A binder at this site has to satisfy exposed backbone along a β-strand, cover the nonpolar side chains beside it, and accommodate an acidic stretch near the end of the chain. The target is cold shock-like protein CspD from Gammaproteobacteria, and the binder is a 125-residue nanobody. Every structure and binding outcome here is computed, and none has been measured.

Target sequence: MAVGKVKWFNNAKGFGFIVPEDGGEDIFAHYSTIQMEGYRSLKAGQEVTYDVQQGPKGLHAENIGFLEEPER

Starting nanobody: DVQLVESGGGLVQPGGSLRLSCAASGFTSSSHVLGWFRQAPGKEREFIGAIRWITGKTYYADSEQGRFTISRDNSKNTLYLQMNSLRPEDTAVYYCAKRRVITNNVARISYYGYWGQGTLVTVSS

Co-folded model of the target and the binder:
């Protein structure tokens, strides 16, 4: 499981990219991998959790979830 | 600060029952999911079950259904694990945990970011 922030997400096409917290290449994110029923989009700057998978066109995110902010 | 403190562990005979408690404090999110895990000697920590705090809806690992019951007491901010028909293979350190990832999945251990120190349960003759 990795953590990152949504770089951008195109709502009409249903995909975008995640910037990994620890650096490296941007990770492709498709709406179909969001682990919340009814969610079909992400917002730029949103903190997310995901699994990195090797896809046909490069690395992509699976099991996208939303990271809860620390309690303060 | 998030704090989780387990209690109620001890030595129990095979076939016996035991109730574990988890005193929980220091979080304000309405999306709380709290869970029970255990770790037997030499084994990886495994999911037992979880509860959605607001609704009280419970979830159990397939292997644990029927013997263990999860409940909570909102007034005491306390999570419980009732264990019945205990077996020697239930010997483990039992952990209370709080999920930090908001998803439909309540069972994935990597989604839990806050952990108690554990309470030992020994099932032996």
């Amino acid at each position: 499981m990795a953590v990152g922030k949504v770089k951008w997400f195109n709502n009409a096409k249903g995909f975008g990219f995640i910037v990994p917290e620890d650096g490296g290449e941007d990770i492709f994110a498709h709406y179909s991998t969001i682990q919340m029923e009814g969610y079909r989009s992400l917002k730029a700057g949103q903190e997310v959790t995901y699994d990195v998978q090797q896809g046909p066109k490069g690395l992509h995110a699976e099991n996208i979830g939303f990271l809860e902010e620390p309690e303060r | 600060d998030v704090q989780l403190v387990e209690s109620g562990g001890g030595l129990v005979q095979p076939g016996g029952s035991l109730r574990l408690s988890c005193a929980a404090s220091g979080f304000t999110s309405s999306s709380h999911v709290l869970g029970w895990f255990r770790q037997a000697p030499g084994k990886e920590r495994e999911f037992i079950g979880a509860i959605r705090w607001i609704t009280g809806k419970t979830y159990y690992a397939d292997s644990e259904q029927g013997r263990f019951t999860i409940s909570r007491d909102n007034s005491k901010n306390t999570l419980y694990l009732q264990m019945n028909s205990l077996r020697p293979e239930d010997t483990a350190v039992y952990y209370c945990a709080k999920r930090r990832v908001i998803t439909n999945n309540v069972a994935r251990i990597s989604y839990y970011g806050y952990w108690g120190q554990g309470t030992l349960v020994t099932v032996s003759s």

Residues are numbered sequentially along each chain, without an antibody scheme. In the starting model, the binder's CDR3 lies along the target's strand, with binder R100 and I102 pairing backbone to backbone with target E68 and F66. Binder K98 forms a salt bridge with target E68, while framework V2 and CDR1 residues F27 and T28 gather around target E71. Each trial edits the working design, meaning the best one so far, and is compared with it.

Trial 1 is T103→S, and this variant is predicted to bind the target worse. In CDR3, T103 rests against target Q35. Serine keeps the hydroxyl but lacks the methyl group, and the variant cannot be placed reliably on the target. The smaller side chain may offer too little surface to Q35, so the working design keeps threonine.

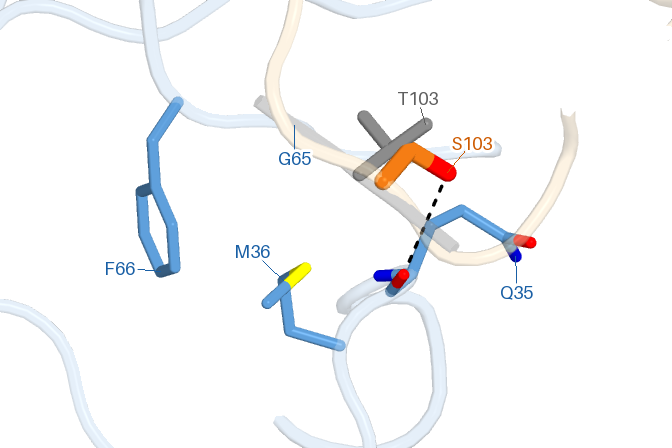
T103→S beside target Q35, M36, G65 and F66, with the old side chain in gray, the new one in orange and target residues in blue. Dashes in these pictures mark polar contacts in a single prediction; a bond that most other predictions lack is treated as absent in the text.

Should the binder carry V101→L, as in trial 2, its affinity is expected to fall. V101 of CDR3 sits against T49 and G65 on the target's strands. Valine is compact and suits an extended backbone, whereas leucine reaches farther and may hold the loop away from the sheet. That remains an inference, because the variant's binding geometry is uncertain. Valine stays.

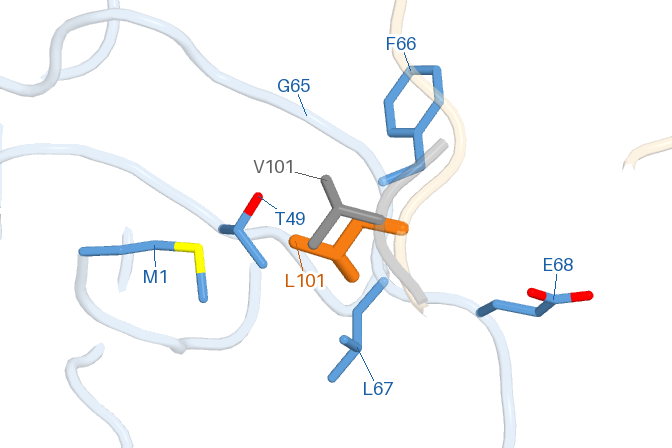
V101→L laid onto the earlier design's pose, with target residues including T49, G65 and L67.

In trial 3, the likely effect of R108→K is weaker predicted binding. R108, farther along CDR3, forms a salt bridge with target D51. Lysine preserves the charge, yet no dependable complex emerges with it. Arginine's longer reach and flat guanidinium group may be what this carboxylate needs, and the edit is dropped.

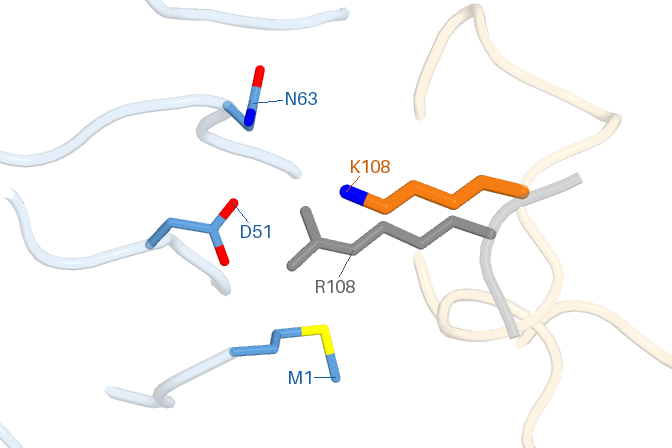
R108→K with target M1, D51 and N63.

Under the R100→Y variant of trial 4, the modelled interaction is disfavoured. Besides pairing with the backbone of target E68, R100 of CDR3 lays its side chain against target L67. A rigid aromatic ring may follow that surface less easily than a flexible arginine, although the model is too unsure to show where tyrosine goes. The working design is unchanged.

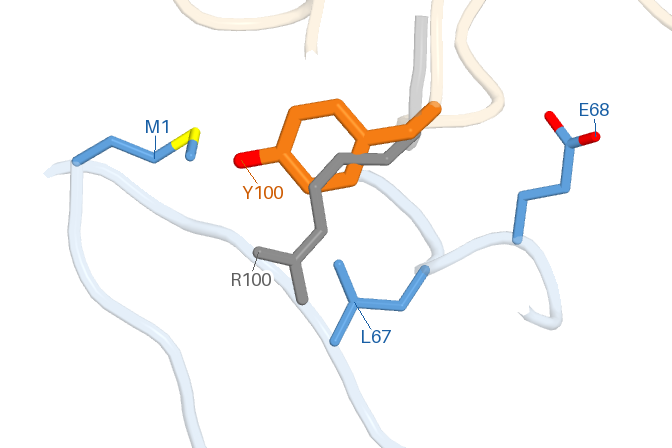
R100→Y with target M1, L67 and E68.

For N104→G, trial 5, predicted binding deteriorates sharply. N104 of CDR3 makes a backbone hydrogen bond with target Q35 and leans on target M36. Glycine could in principle keep the bond, but it has no side chain to pack and makes a loop more flexible. Either effect could explain why the variant finds no convincing position on the target. Asparagine is retained.

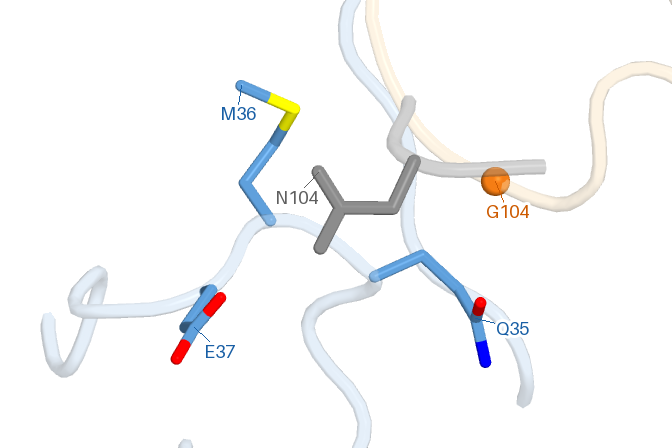
N104→G laid onto the earlier design's pose, with target Q35, M36 and E37.

Trial 6 tests Y111→V, which is computed to bind the target worse. Y111 of CDR3 lies against target M1, and aromatic rings are good partners for methionine's polarizable side chain. Valine is nonpolar but probably too short to cover the same surface. Its contacts cannot be read with any confidence, and tyrosine stays.

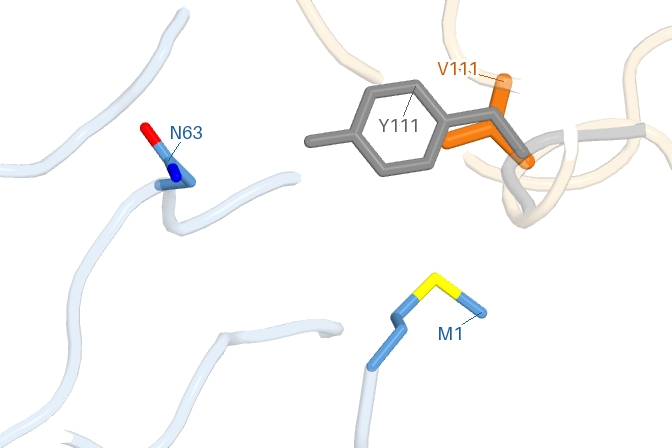
Y111→V laid onto the earlier design's pose, with target M1 and N63.

Should the binder carry I102→V, as in trial 7, its predicted affinity falls. I102 lies in the middle of the CDR3 contact, bonding to the backbone of target F66 and touching target M36, F66 and E68. Valine is only one carbon smaller, but the variant has no well-defined docking arrangement. The extra carbon plausibly helps fill the space among those residues, and isoleucine is kept.

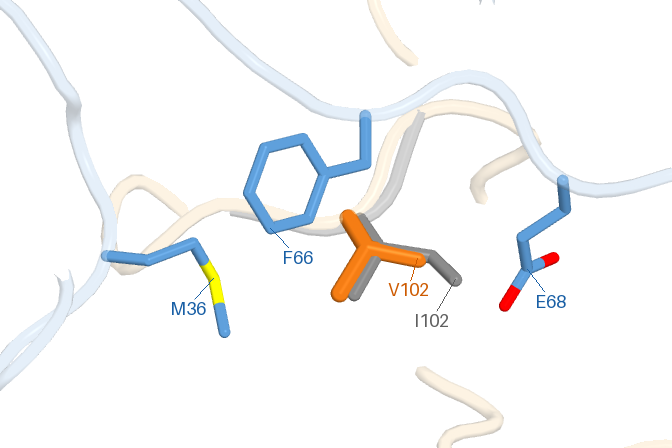
I102→V with target M36, F66 and E68.

In trial 8, the likely effect of T103→Q is stronger predicted binding. Glutamine rests against target Q35 as threonine does, and the differences appear in its neighbours. Binder N104 gains packing against Q35 and a hydrogen bond to the backbone of target E37, while binder I102 loses contact with target M36. Taken with the serine result, this suggests that a longer polar side chain seats this part of CDR3 better. Q103 enters the working design.

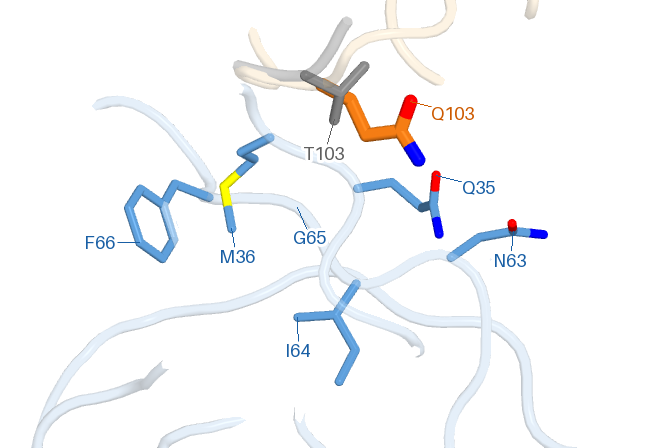
T103→Q with target residues including Q35, M36 and N63.

Under S29→N, trial 9, the computed interaction is essentially unaffected. S29 of CDR1 hydrogen-bonds to target E68, and asparagine bonds to target E71 instead. Exchanging one acidic partner for another appears to be an even trade, so serine remains.

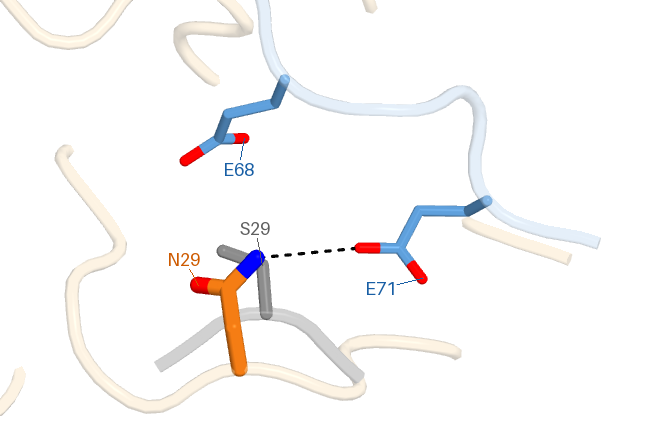
S29→N with target E68 and E71.

For the S31→R variant in trial 10, binding is expected to persist about unchanged. S31 of CDR1 hydrogen-bonds to target E68, whereas arginine only grazes it. General attraction to the acidic stretch may offset the lost bond, but no salt bridge forms. The edit is not carried forward.

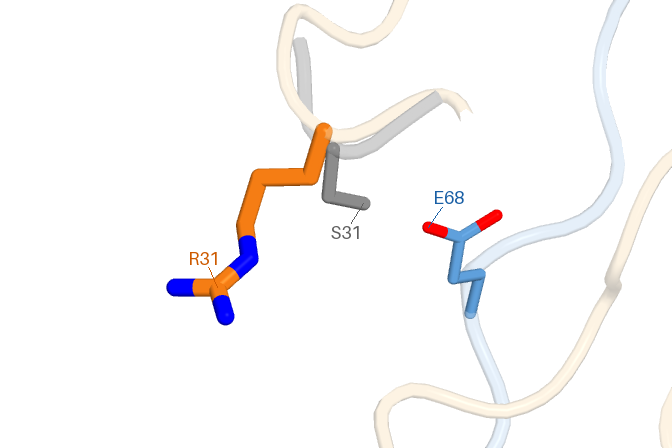
S31→R with target E68.

Trial 11 is G26→P, and the variant is predicted to bind about the same. G26 of CDR1 has only marginal contact with target E71, and proline has no consistent contact with the target. Proline greatly restricts the backbone, which this peripheral position seems to tolerate without benefit. Glycine stays.

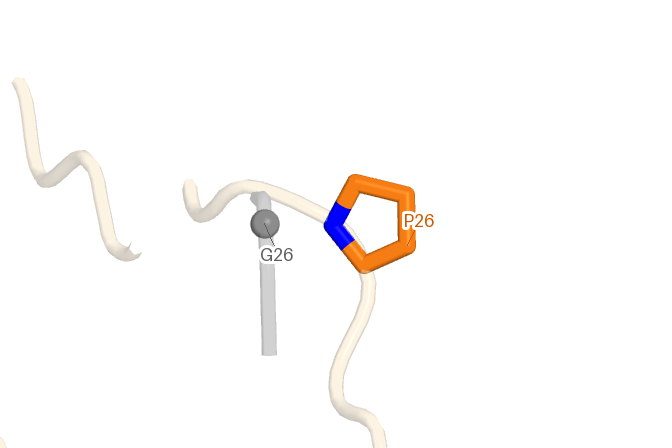
G26→P with the old binder laid onto the new pose and no target residue close enough to be drawn.

Should the binder carry R99→N, as in trial 12, its modelled affinity rises. At this CDR3 position, both arginine and asparagine merely brush target E68, so direct contacts do not explain the gain. Elsewhere, binder I102 regains its packing against target M36. The smaller, neutral residue may let the loop settle more comfortably. N99 joins Q103 in the working design.

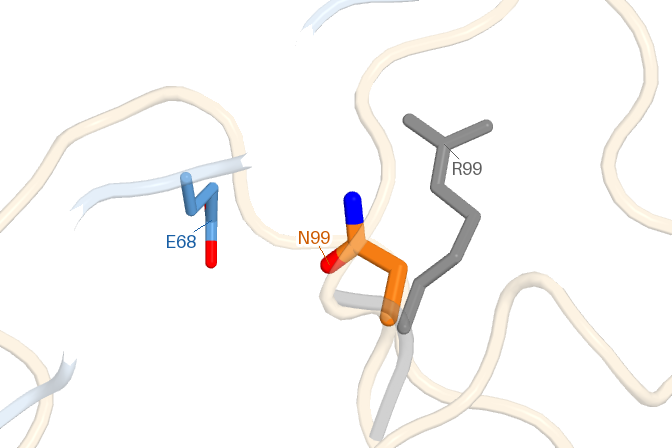
R99→N with target E68.

In trial 13, the likely effect of S110→D is that predicted binding gets neither appreciably stronger nor weaker. Serine and aspartate both sit against target M1 at this CDR3 position, and the added charge finds no salt-bridge partner. Target E71 loses its packing with binder V2 and a hydrogen bond from binder T28, apparently at little net cost. Serine is kept.

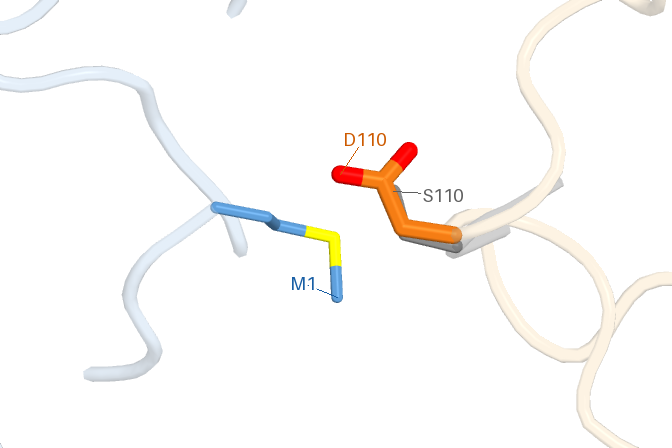
S110→D with target M1.

Under the H32→K variant of trial 14, interaction with the target is predicted to be favoured. H32 of CDR1 scarcely reaches target E71, and lysine holds no lasting contact with the target, but binder F27 picks up packing against E71. Lysine may adjust the shape of CDR1, or its more dependable positive charge may attract the acidic stretch from a distance. K32 is carried forward with N99 and Q103.

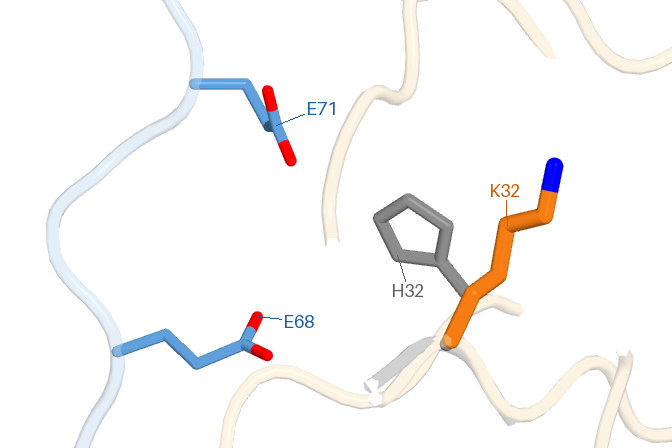
H32→K with target E68 and E71.

For Q103→T, trial 15, modelled binding deteriorates. In the current working design, Q103 lies against target Q35 and hydrogen-bonds to the backbone of target N63. Threonine instead bonds to the backbone and side chain of Q35, and binder Y111 also gains a bond to Q35. However, binder I102 loses its packing against target F66, and binder N104 loses a bond to the Q35 backbone. Glutamine's span between two target segments seems more useful than bonds concentrated on one residue, and it stays.

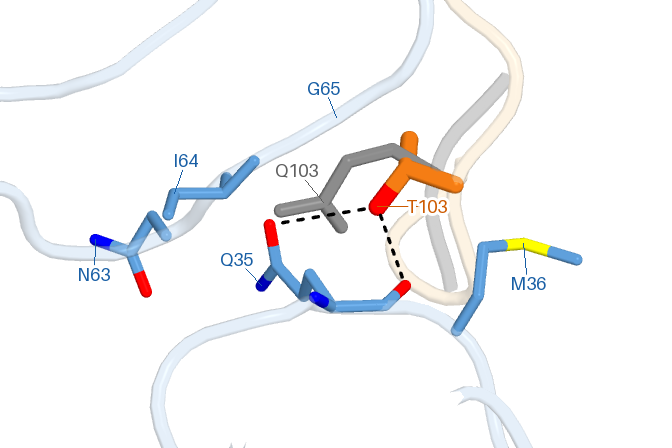
Q103→T with target residues including Q35, M36 and N63.

Trial 16 tests V101→F, which is predicted to bind the target far worse. Where valine fits against target T49 and G65, phenylalanine brings a bulky ring, and the variant yields no trustworthy arrangement. Together with the leucine result, this points to a tight space over the strands that tolerates added bulk poorly. Valine remains.

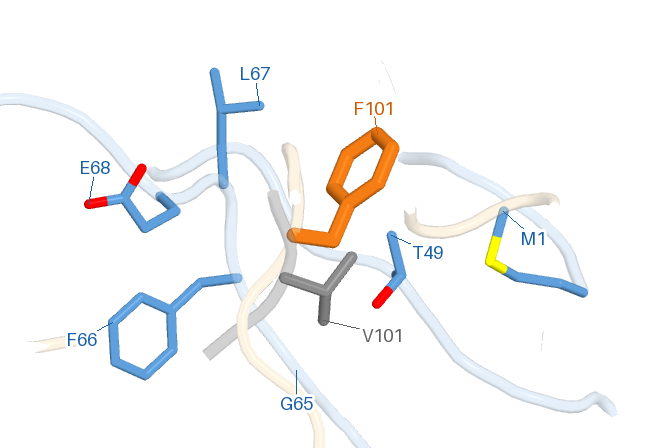
V101→F with target residues including T49, G65 and L67.

The best design of the series is H32→K + R99→N + T103→Q. It is predicted to bind far better than the starting nanobody, and its interface is modelled with confidence.

Final sequence: DVQLVESGGGLVQPGGSLRLSCAASGFTSSSKVLGWFRQAPGKEREFIGAIRWITGKTYYADSEQGRFTISRDNSKNTLYLQMNSLRPEDTAVYYCAKNRVIQNNVARISYYGYWGQGTLVTVSS

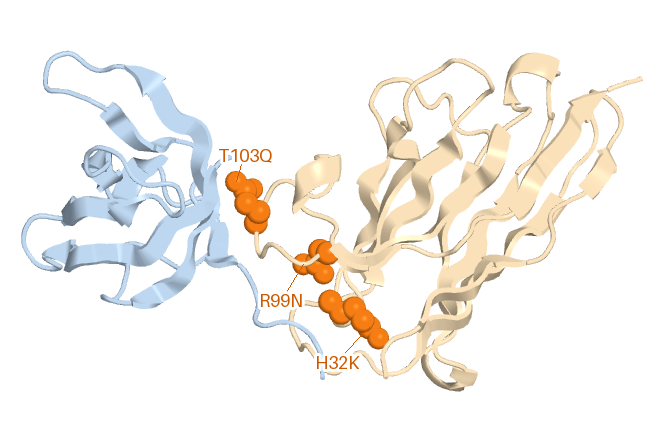
The whole final complex, with the target in pale blue, the binder in pale orange and the side chains that differ from the start as orange spheres.

The predictions favour a binder whose CDR3 pairs with the target backbone at Q35, F66 and E68 and supports that pairing with closely fitted side chains. On the binder, this means a long, flexible R100 over target L67, a compact V101 against target T49 and G65, and the full bulk of I102 against target F66. A long polar Q103 links target Q35 and N63, and N104 engages the target loop from Q35 to E37. Around this core, binder R108 pairs with target D51 and aromatic Y111 covers target M1. Binder K98 pairs with target E68, though no trial tests it.

Away from the close contacts, the predictions favour asparagine at binder position 99 and lysine at 32, probably for indirect reasons, while the edits tried at 26, 29, 31 and 110 make little difference. They argue against enlarging V101, trimming the side chains at 102, 103, 104 or 111, placing tyrosine at 100, or treating lysine as a substitute for R108.